Designing an antibody against an acidic face of GroES

How does a binder grip a surface crowded with carboxylates that are already well served by water? This site on the bacterial co-chaperonin GroES has loops rich in glutamate and aspartate, beside strands bearing a few hydrophobic side chains. Covering a charge costs hydration, which new interactions must repay.

The target sequence is: MGLKPLNDRVIVQRKEEEEKTAGGIYIPDSAKEKPQNGVVLAAGPECKTVKDGDIVLFAKYAGSEFSMDGDELIIMREDDILGVFA

The starting antibody Fv is: VH: EVQLVESGGGLVQPGGSLRLSCAASGFIFKIYTMNWVRQAPGKGLEWVGEIGPLYYKFTTHYAESVKGRFTISRDDSKNSLYLQMNSLKTEDTAVYYCARGHNPEFYSPYNKNYDMPWGQGTTVTVSS VL: DIVMTQTPLSLSVTPGQPASISCKSSQSLVNSNGRTGLNWVLQKPGQSPQRLIYEASNRASGVPDRFSGSGSGTDFTLKISRVEAEDVGVYYCMQDLRGLTFGQGTKLEIK

Co-folded model of the target and the binder:
């Protein structure tokens, strides 16, 4: 990966669940305000708990979104992560 | 620009071994499932196997025709995919392609790269 | 194992005329997410394969709209509304739910 997070920053790829209902109705934006799941692509050297490959839960608007090589990513602080799934 | 470049093909005798490499660039290699696919001369495409990304614990699956003889591995620090081929048979003669899979569990909402990039292939000939 | 069966195996078409290729799978290609793991792949002469259609009916980036996919479950169709000279090659249906499985291929030629 060509970008390495500094300090306790974490790069996450968000899981997207943009699906229509059976009738073709898009999920409204209000339902999208719940916490999101993602996979940790890179954890900075000062991260204490989170490591590469972890599946994490984080608040919807945590961190900063950016694009790299056609994939949408998020960089955030370790403190922005609410939990790590087992 | 996405690129996949296979190498390591050549002529080998039955019972021999060969190791193929696939060098990847232009995408985040470590988040994708990677595939090997082969095509015997004048024949159709045949899947050889796959290897998942780290959060799938690098799980591999193989076609029955190669199970026990071929091993797929990857090195995410080098953006590289490998195929170790042992106990080669004449029916393993083919062009070998690497191809990017996708992870249906995780999608990008803006750059949905549903393309399946393929390399140019590397030729393996197993002959006495 | 999933078996993919294509018909016809060979097709000769006058330029500007339509073409249709059928693919049948031995098992449903609908995964637990409700998405359909059926793809169409074209290998032009002397080239590496390229994906045309994913999830049964979605065109890949840069694929002309004369290509359309349809079908569900186990029966799928690729249609080319007006065949052009650059459409020559071998067309494969491919499932991507459990590994990859290809149909036998359909060779498209221009009369």
């Amino acid at each position: 990966m060509g970008l390495k997070p500094l300090n306790d920053r974490v790069i996450v790829q968000r899981k997207e669940e943009e699906e229509k209902t059976a009738g073709g109705i898009y999920i409204p934006d209000s339902a999208k305000e719940k916490p999101q799941n993602g996979v940790v692509l890179a954890a900075g050297p000062e991260c204490k708990t989170v490591k590469d490959g972890d599946i994490v839960l984080f608040a919807k608007y945590a961190g900063s979104e950016f694009s790299m090589d056609g994939d949408e990513l998020i960089i955030m602080r370790e403190d922005d992560i609410l939990g790590v799934f087992a | 620009e996405v690129q996949l470049v296979e190498s390591g093909g050549g002529l080998v005798q039955p019972g021999g071994s060969l190791r193929l490499s696939c060098a990847a660039s232009g995408f985040i290699f470590k988040i994708y499932t990677m595939n090997w696919v082969r095509q015997a001369p004048g024949k159709g495409l045949e899947w050889v196997g796959e290897i998942g990304p780290l959060y799938y614990k690098f799980t591999t699956h193989y076609a029955e025709s190669v199970k026990g003889r071929f091993t797929i591995s990857r090195d995410d620090s080098k953006n590289s995919l490998y195929l170790q081929m042992n106990s080669l048979k004449t029916e393993d003669t083919a062009v070998y392609y690497c191809a990017r899979g996708h992870n249906p569990e995780f999608y990008s909402p803006y750059n949905k790269n549903y393309d399946m990039p393929w390399g140019q292939g590397t030729t393996v000939t197993v002959s006495s | 194992d999933i078996v993919m069966t294509q018909t016809p195996l060979s097709l000769s078409v006058t330029p500007g005329q339509p073409a249709s290729i059928s693919c049948k799978s031995s098992q449903s290609l609908v995964n637990s997410n409700g998405r359909t793991g059926l793809n169409w792949v074209l290998q032009k002469p002397g080239q590496s394969p390229q994906r045309l259609i994913y999830e049964a009916s979605n065109r890949a980036s840069g694929v002309p709209d004369r290509f359309s996919g349809s079908g569900s479950g186990t029966d799928f169709t690729l249609k080319i509304s007006r065949v052009e000279a650059e459409d020559v090659g071998v067309y494969y249906c491919m499932q991507d739910l459990r590994g990859l499985t290809f149909g036998q291929g359909t060779k498209l030629e221009i009369k």

Every structure here is computed, and every binding outcome is inferred from those models without measurement. Binder residues carry H: or L: for the heavy or light chain, and target residues have no prefix. Numbering runs sequentially along each chain.

The first candidate makes the replacement H:F106L in CDR-H3, where H:Phe106 grazes Gln13 and Arg14. Carrying it, the binder forms a stronger predicted interaction than the starting design, and it becomes the working design. H:Leu106 brushes Gln13 and Glu16, contacts too light to explain the gain.

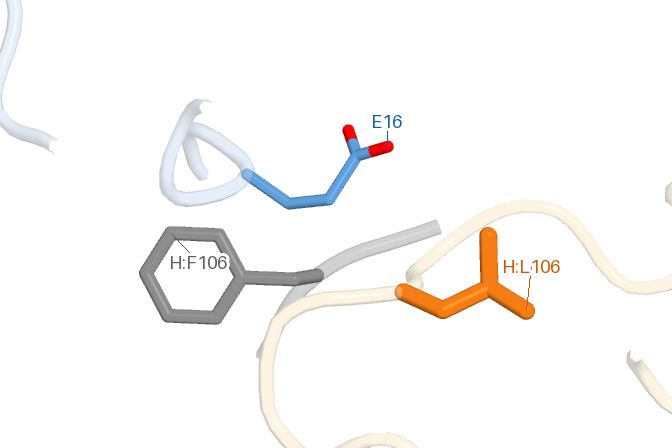
H:F106L is shown near Glu16, with the old side chain gray, the new one orange and the target blue. In every panel, a dashed line is a polar contact in that particular model; only those that persist from model to model count as bonds in the text.

The next candidate combines H:I31L in CDR-H1 with H:N103P and H:E105D in CDR-H3. H:Ile31 rests against Leu41 and Asp71, H:Asn103 skims Gln13 and Asp71, and H:Glu105 lies against Gln13 and Lys15. The binder bearing all three falls far below the working design in prediction and is dropped. No reliable pose emerges, and the blame cannot be divided.

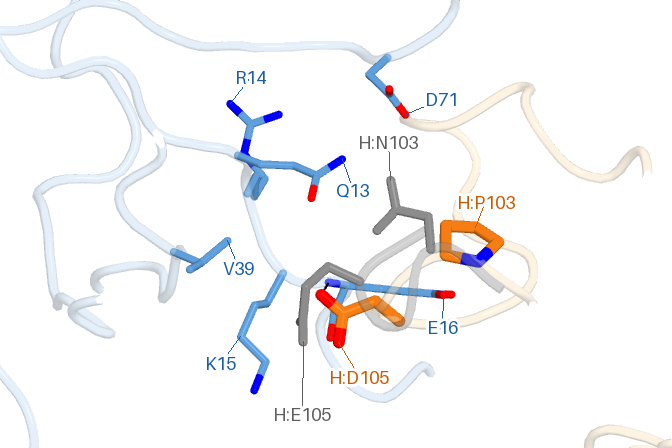
H:E105D and H:N103P appear with Gln13, Lys15 and Asp71.

H:I28E puts a carboxylate in CDR-H1, where H:Ile28 leans on Met68. If it goes ahead, the working design is expected to be by far the better binder, so isoleucine stays. The candidate cannot be placed confidently. Glutamate probably sacrifices a hydrophobic contact while bringing negative charge near Asp69 and Asp71.

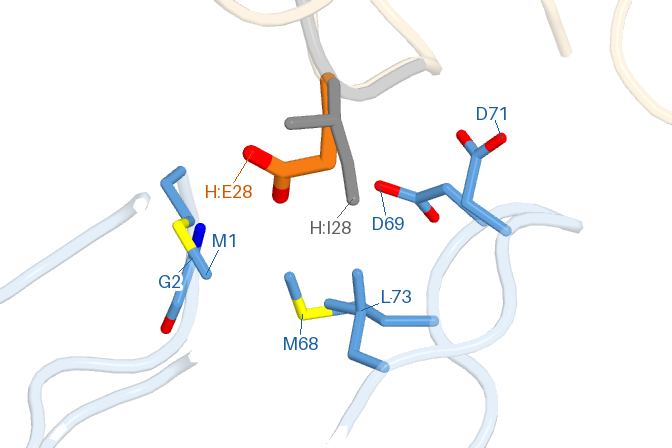
H:I28E is overlaid on the earlier pose near Met68, Asp69 and Asp71.

In CDR-L1, L:N33F replaces an asparagine that only just reaches Glu18. Carrying it, the binder forms a stronger modelled interaction than the working design, and the replacement is kept. L:Phe33 lies along Glu16, Glu17 and Glu18. L:Arg35 gains a salt bridge to Glu16 and H:Tyr110 meets Arg14, while H:Lys112 leaves Gly70. Even glutamates have nonpolar methylene groups, which the ring may be covering.

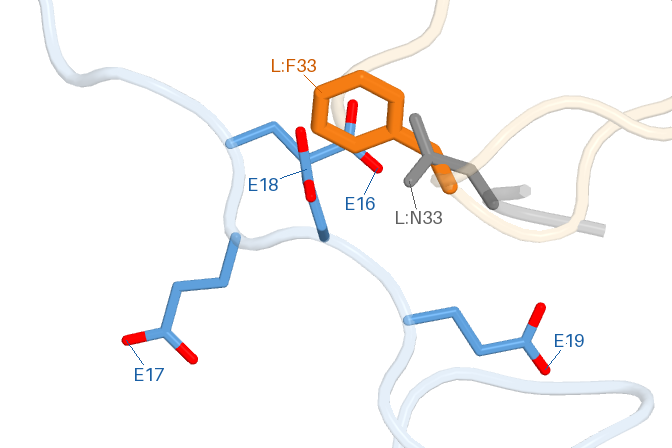
L:N33F is shown beside Glu16 through Glu19.

H:I31L and H:N103P now return with H:H102R in CDR-H3. H:Ile31 touches Leu41 and Asp71, while H:His102 and H:Asn103 have no lasting target contact. The binder bearing this trio underperforms the working design in prediction and is set aside. H:Leu31 keeps both partners and adds Gln13, and the other two remain unengaged, so the contacts do not explain the loss.

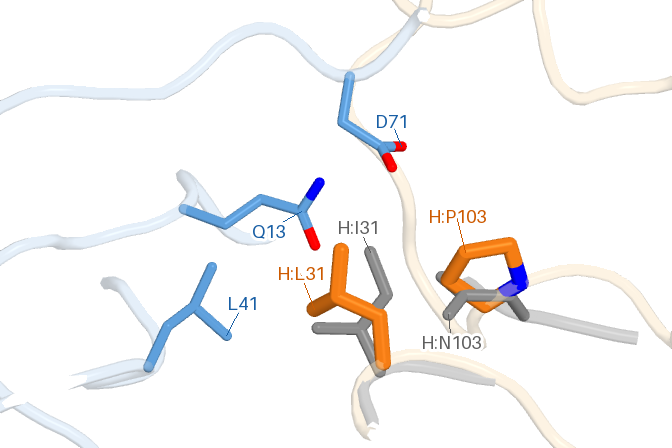
H:I31L and H:N103P appear with Gln13, Leu41 and Asp71.

H:P104Y replaces a CDR-H3 proline that brushes Glu16. If it goes ahead, the working design will be much the better predicted binder, so proline remains. No dependable pose is found. Proline restricts the backbone, and it may matter here by shaping the loop.

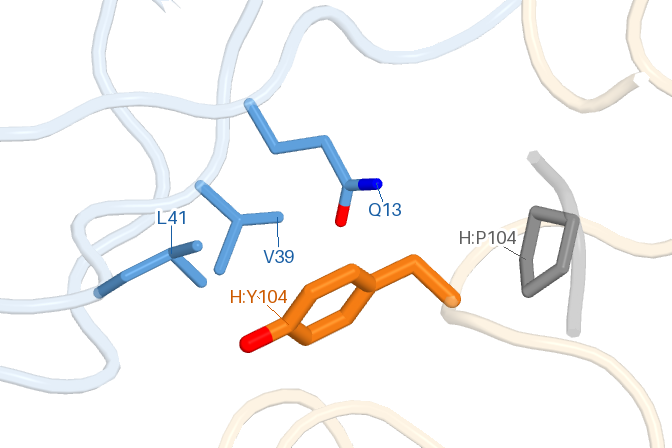
H:P104Y is overlaid on the earlier pose near Gln13, Val39 and Leu41.

Another candidate joins H:I31Q, H:Y32I and L:F33N. H:Ile31 contacts Leu41 and Asp71, H:Tyr32 hydrogen-bonds to Asp71, and L:Phe33 covers Glu16 through Glu18. Carrying these, the binder forms a far weaker predicted interaction than the working design and is discarded. Its placement is uncertain. Losing the tyrosine hydroxyl and undoing the phenylalanine gain plausibly both contribute.

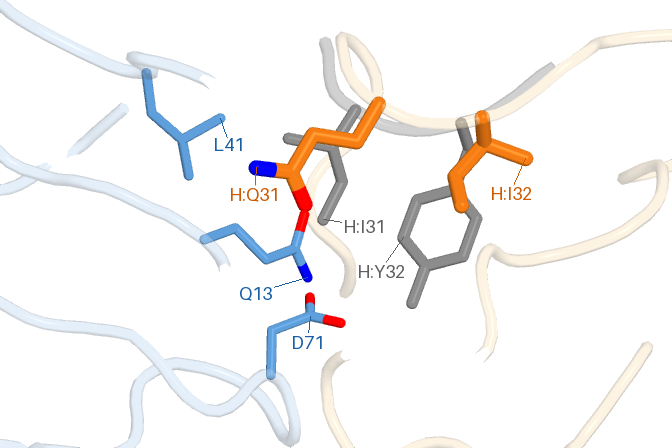
H:I31Q and H:Y32I are overlaid on the earlier pose near Gln13, Leu41 and Asp71.

H:I28T, H:Y32H and L:F33Y come together next. H:Ile28 touches Met68 and Asp71, H:Tyr32 bonds to Asp71, and L:Phe33 lies on the glutamate loop. The binder bearing them greatly underperforms the working design in the model and is not kept. L:Tyr33 preserves the ring's contacts, but H:Thr28 merely grazes Met68, Asp69 and Asp71, and both H:His32 and H:Ile31 lose Asp71. This suggests a loosened CDR-H1, although no replacement is isolated.

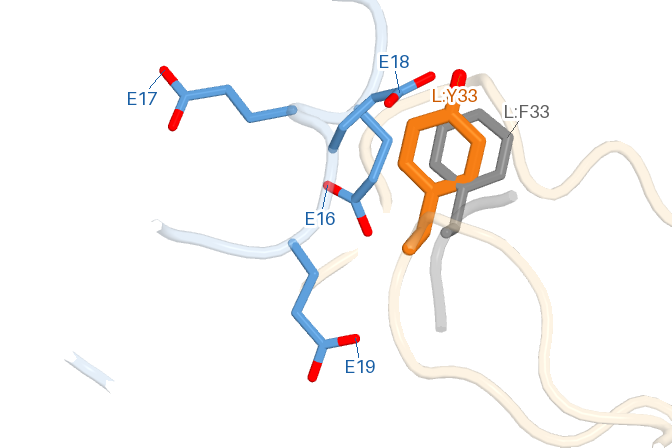
L:F33Y is shown beside Glu16 through Glu19.

H:N113D alters a CDR-H3 asparagine that rests on Gly70 and hydrogen-bonds to Asp71 and the Asp69 backbone. If it goes ahead, the working design is expected to bind far better than the candidate, so asparagine stays. The model settles on no clear pose. Aspartate has a similar shape but lacks the amide donor, and these acidic neighbours probably repel it.

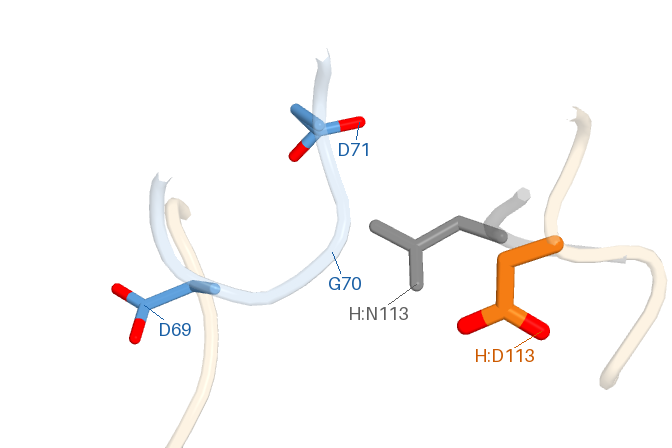
H:N113D is overlaid on the earlier pose near Asp69, Gly70 and Asp71.

In CDR-H2, H:Y55N replaces a ring seated on Val39 and Gly53. Carrying it, the binder forms a much weaker computed interaction than the working design, which keeps tyrosine. H:Asn55 reaches only Val39, and H:Asn113 loses its bond to Asp71. A small amide likely cannot cover this patch as a broad ring does.

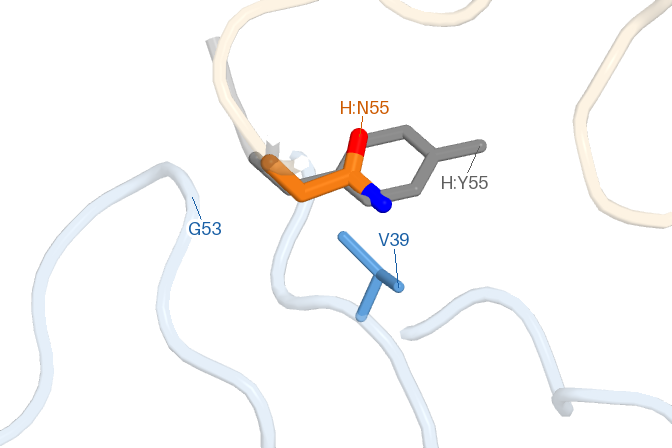
H:Y55N is shown with Val39 and Gly53.

H:E105I replaces a glutamate now in faint contact with Lys15. The binder bearing it falls far short of the working design in prediction and is dropped. It has no trustworthy pose. A branched hydrophobic side chain may suit these charged surroundings poorly.

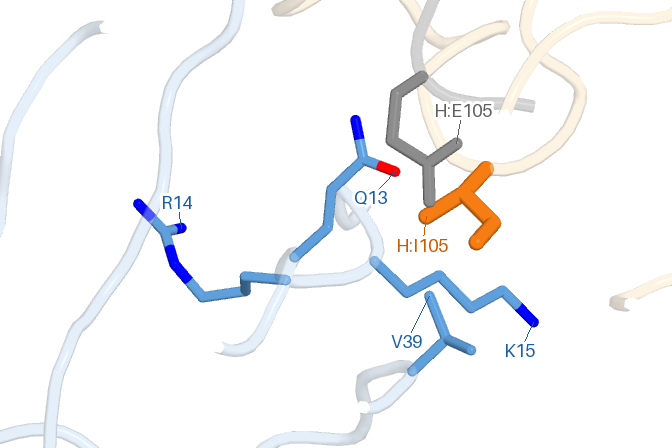
H:E105I appears with Gln13, Arg14, Lys15 and Val39.

H:E105G removes that same side chain beside Lys15 altogether. If it goes ahead, the working design will be the better predicted binder, so glutamate is retained. H:Gly105 skims Gln13, Arg14 and Glu16, and H:Tyr55 loses Gly53. The milder loss than with isoleucine may reflect giving up the charge without adding awkward bulk.

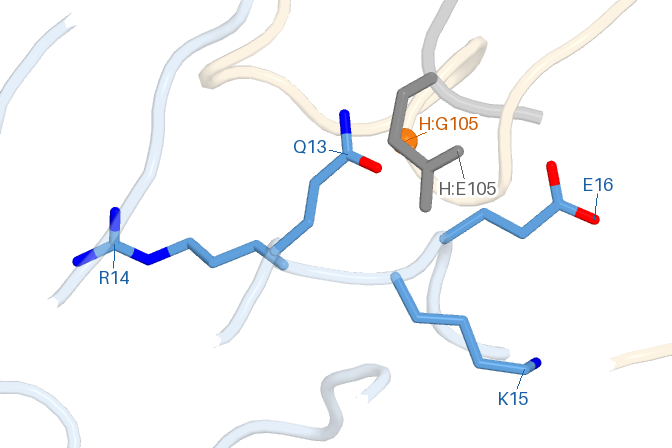
H:E105G is shown beside Gln13 through Glu16.

The next candidate combines H:E105D and H:Y110N in CDR-H3 with L:V30L in CDR-L1. H:Glu105 grazes Lys15, H:Tyr110 leans on Arg14, and L:Val30 has no steady partner. Carrying these, the binder forms a stronger predicted interaction than the working design and takes its place. H:Asp105 makes a salt bridge to Lys15 and a backbone hydrogen bond with Glu16, H:Asn110 bonds to the Gly70 backbone, and L:Leu30 stays unengaged. H:Tyr107 gains Arg14 and H:Pro109 gains Glu72, while H:Asn113 loses its contacts. The loop seems to settle differently, but no single replacement earns the credit, and H:E105D also appeared in an earlier losing combination.

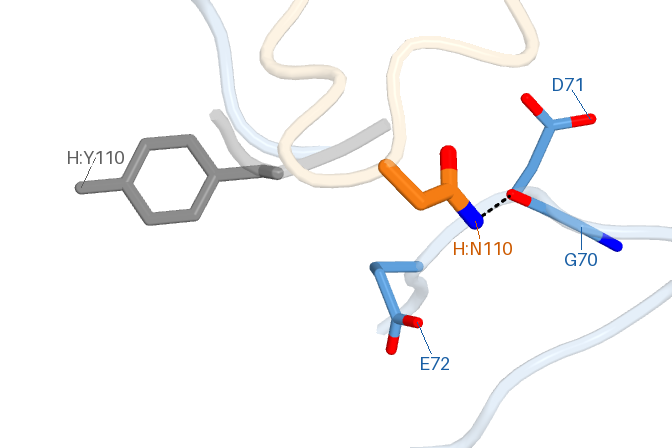
H:Y110N is shown with Gly70, Asp71 and Glu72.

H:H102R and H:Y114R in CDR-H3, with L:D96T in CDR-L3, change residues that lack stable target contacts. The binder bearing them outperforms the working design in prediction, and all three are kept. None of the new residues engages the target steadily, yet H:Asn113 regains its bonds to Asp71 and the Asp69 backbone. The benefit may be indirect, through loop shape or a more positive charge facing an acidic site.

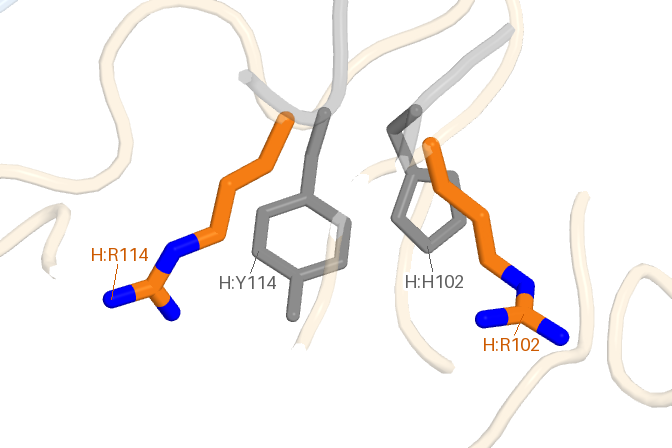
H:H102R and H:Y114R are shown with no target residue close enough to draw.

H:I28Y, H:K30Y and H:Y32K remodel CDR-H1. H:Ile28 touches Met68 and H:Tyr32 bonds to Asp71. H:Lys30 lies against Met1 and Leu41, bonds to the Leu41 backbone and pairs with Asp52. If these go ahead, the working design will be much the better modelled binder, so it stands. H:Tyr28 moves to Met1 and Leu41, H:Tyr30 bonds to the Val40 and Leu41 backbone without the salt bridge, and H:Lys32 finds no steady partner. The new contacts apparently cannot repay those lost, even with a lysine offered in place of Asp71's partner.

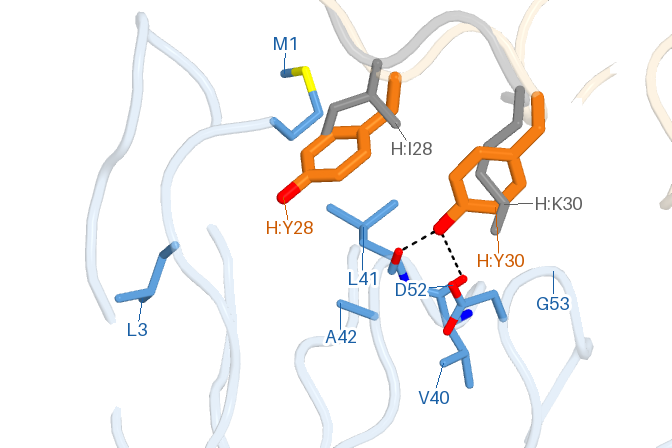
H:K30Y and H:I28Y appear with Met1, Val40, Leu41 and Asp52.

H:L106E replaces the leucine now resting on Gln13. Carrying it, the binder forms a far weaker predicted interaction than the working design, so leucine stays. H:Glu106 only brushes Glu16, and the pose shifts. H:Tyr55 trades Gly53 for Lys15 and Ile55, and H:Lys30 loses its salt bridge to Asp52. Repulsion from the glutamate loop may drive the movement.

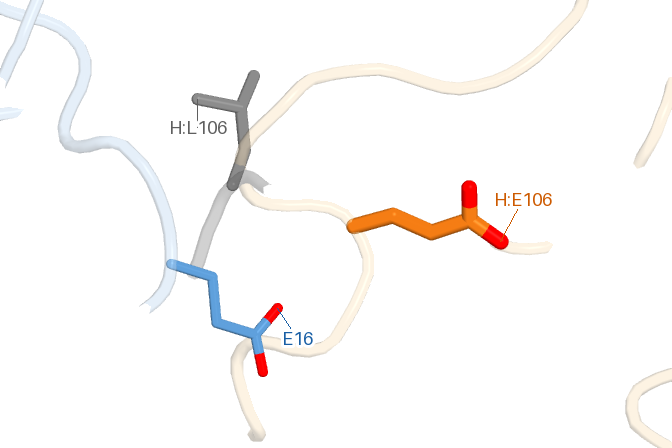
H:L106E is shown near Glu16.

The best design carries H:H102R, H:E105D, H:F106L, H:Y110N, H:Y114R, L:V30L, L:N33F and L:D96T, and is predicted to bind far better than the start. Its sequence is: VH: EVQLVESGGGLVQPGGSLRLSCAASGFIFKIYTMNWVRQAPGKGLEWVGEIGPLYYKFTTHYAESVKGRFTISRDDSKNSLYLQMNSLKTEDTAVYYCARGRNPDLYSPNNKNRDMPWGQGTTVTVSS VL: DIVMTQTPLSLSVTPGQPASISCKSSQSLLNSFGRTGLNWVLQKPGQSPQRLIYEASNRASGVPDRFSGSGSGTDFTLKISRVEAEDVGVYYCMQTLRGLTFGQGTKLEIK

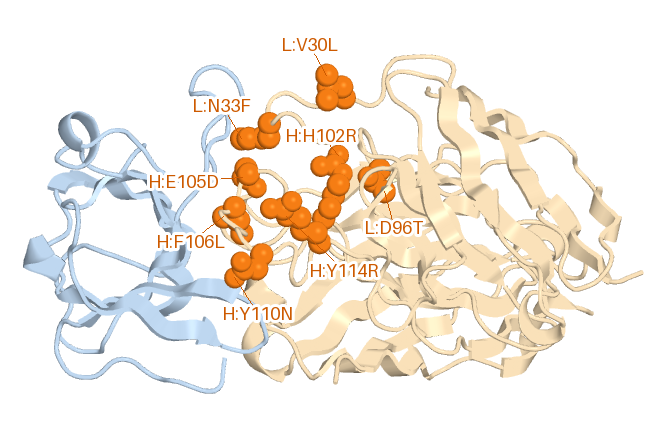
The final complex shows the target in pale blue and the binder in pale orange, with changed side chains as orange spheres.

The predictions favor nonpolar cover from H:Ile28 on Met68, H:Ile31 on Leu41 and H:Leu106 on Gln13, with aromatic rings at H:Tyr55 over Val39 and Gly53 and at L:Phe33 along the glutamate loop. They favor hydrogen-bond donors facing Asp71, supplied by H:Tyr32 and H:Asn113. Charges at the interface fare best with specific partners: H:Lys30 with Asp52, H:Asp105 with Lys15 and L:Arg35 with Glu16. Extra positive charge behind the contacts may also help. The models disfavor carboxylates in place of H:Ile28, H:Leu106 or H:Asn113, a small amide for H:Tyr55, tyrosine for H:Pro104, and isoleucine or glycine where an acid can face Lys15.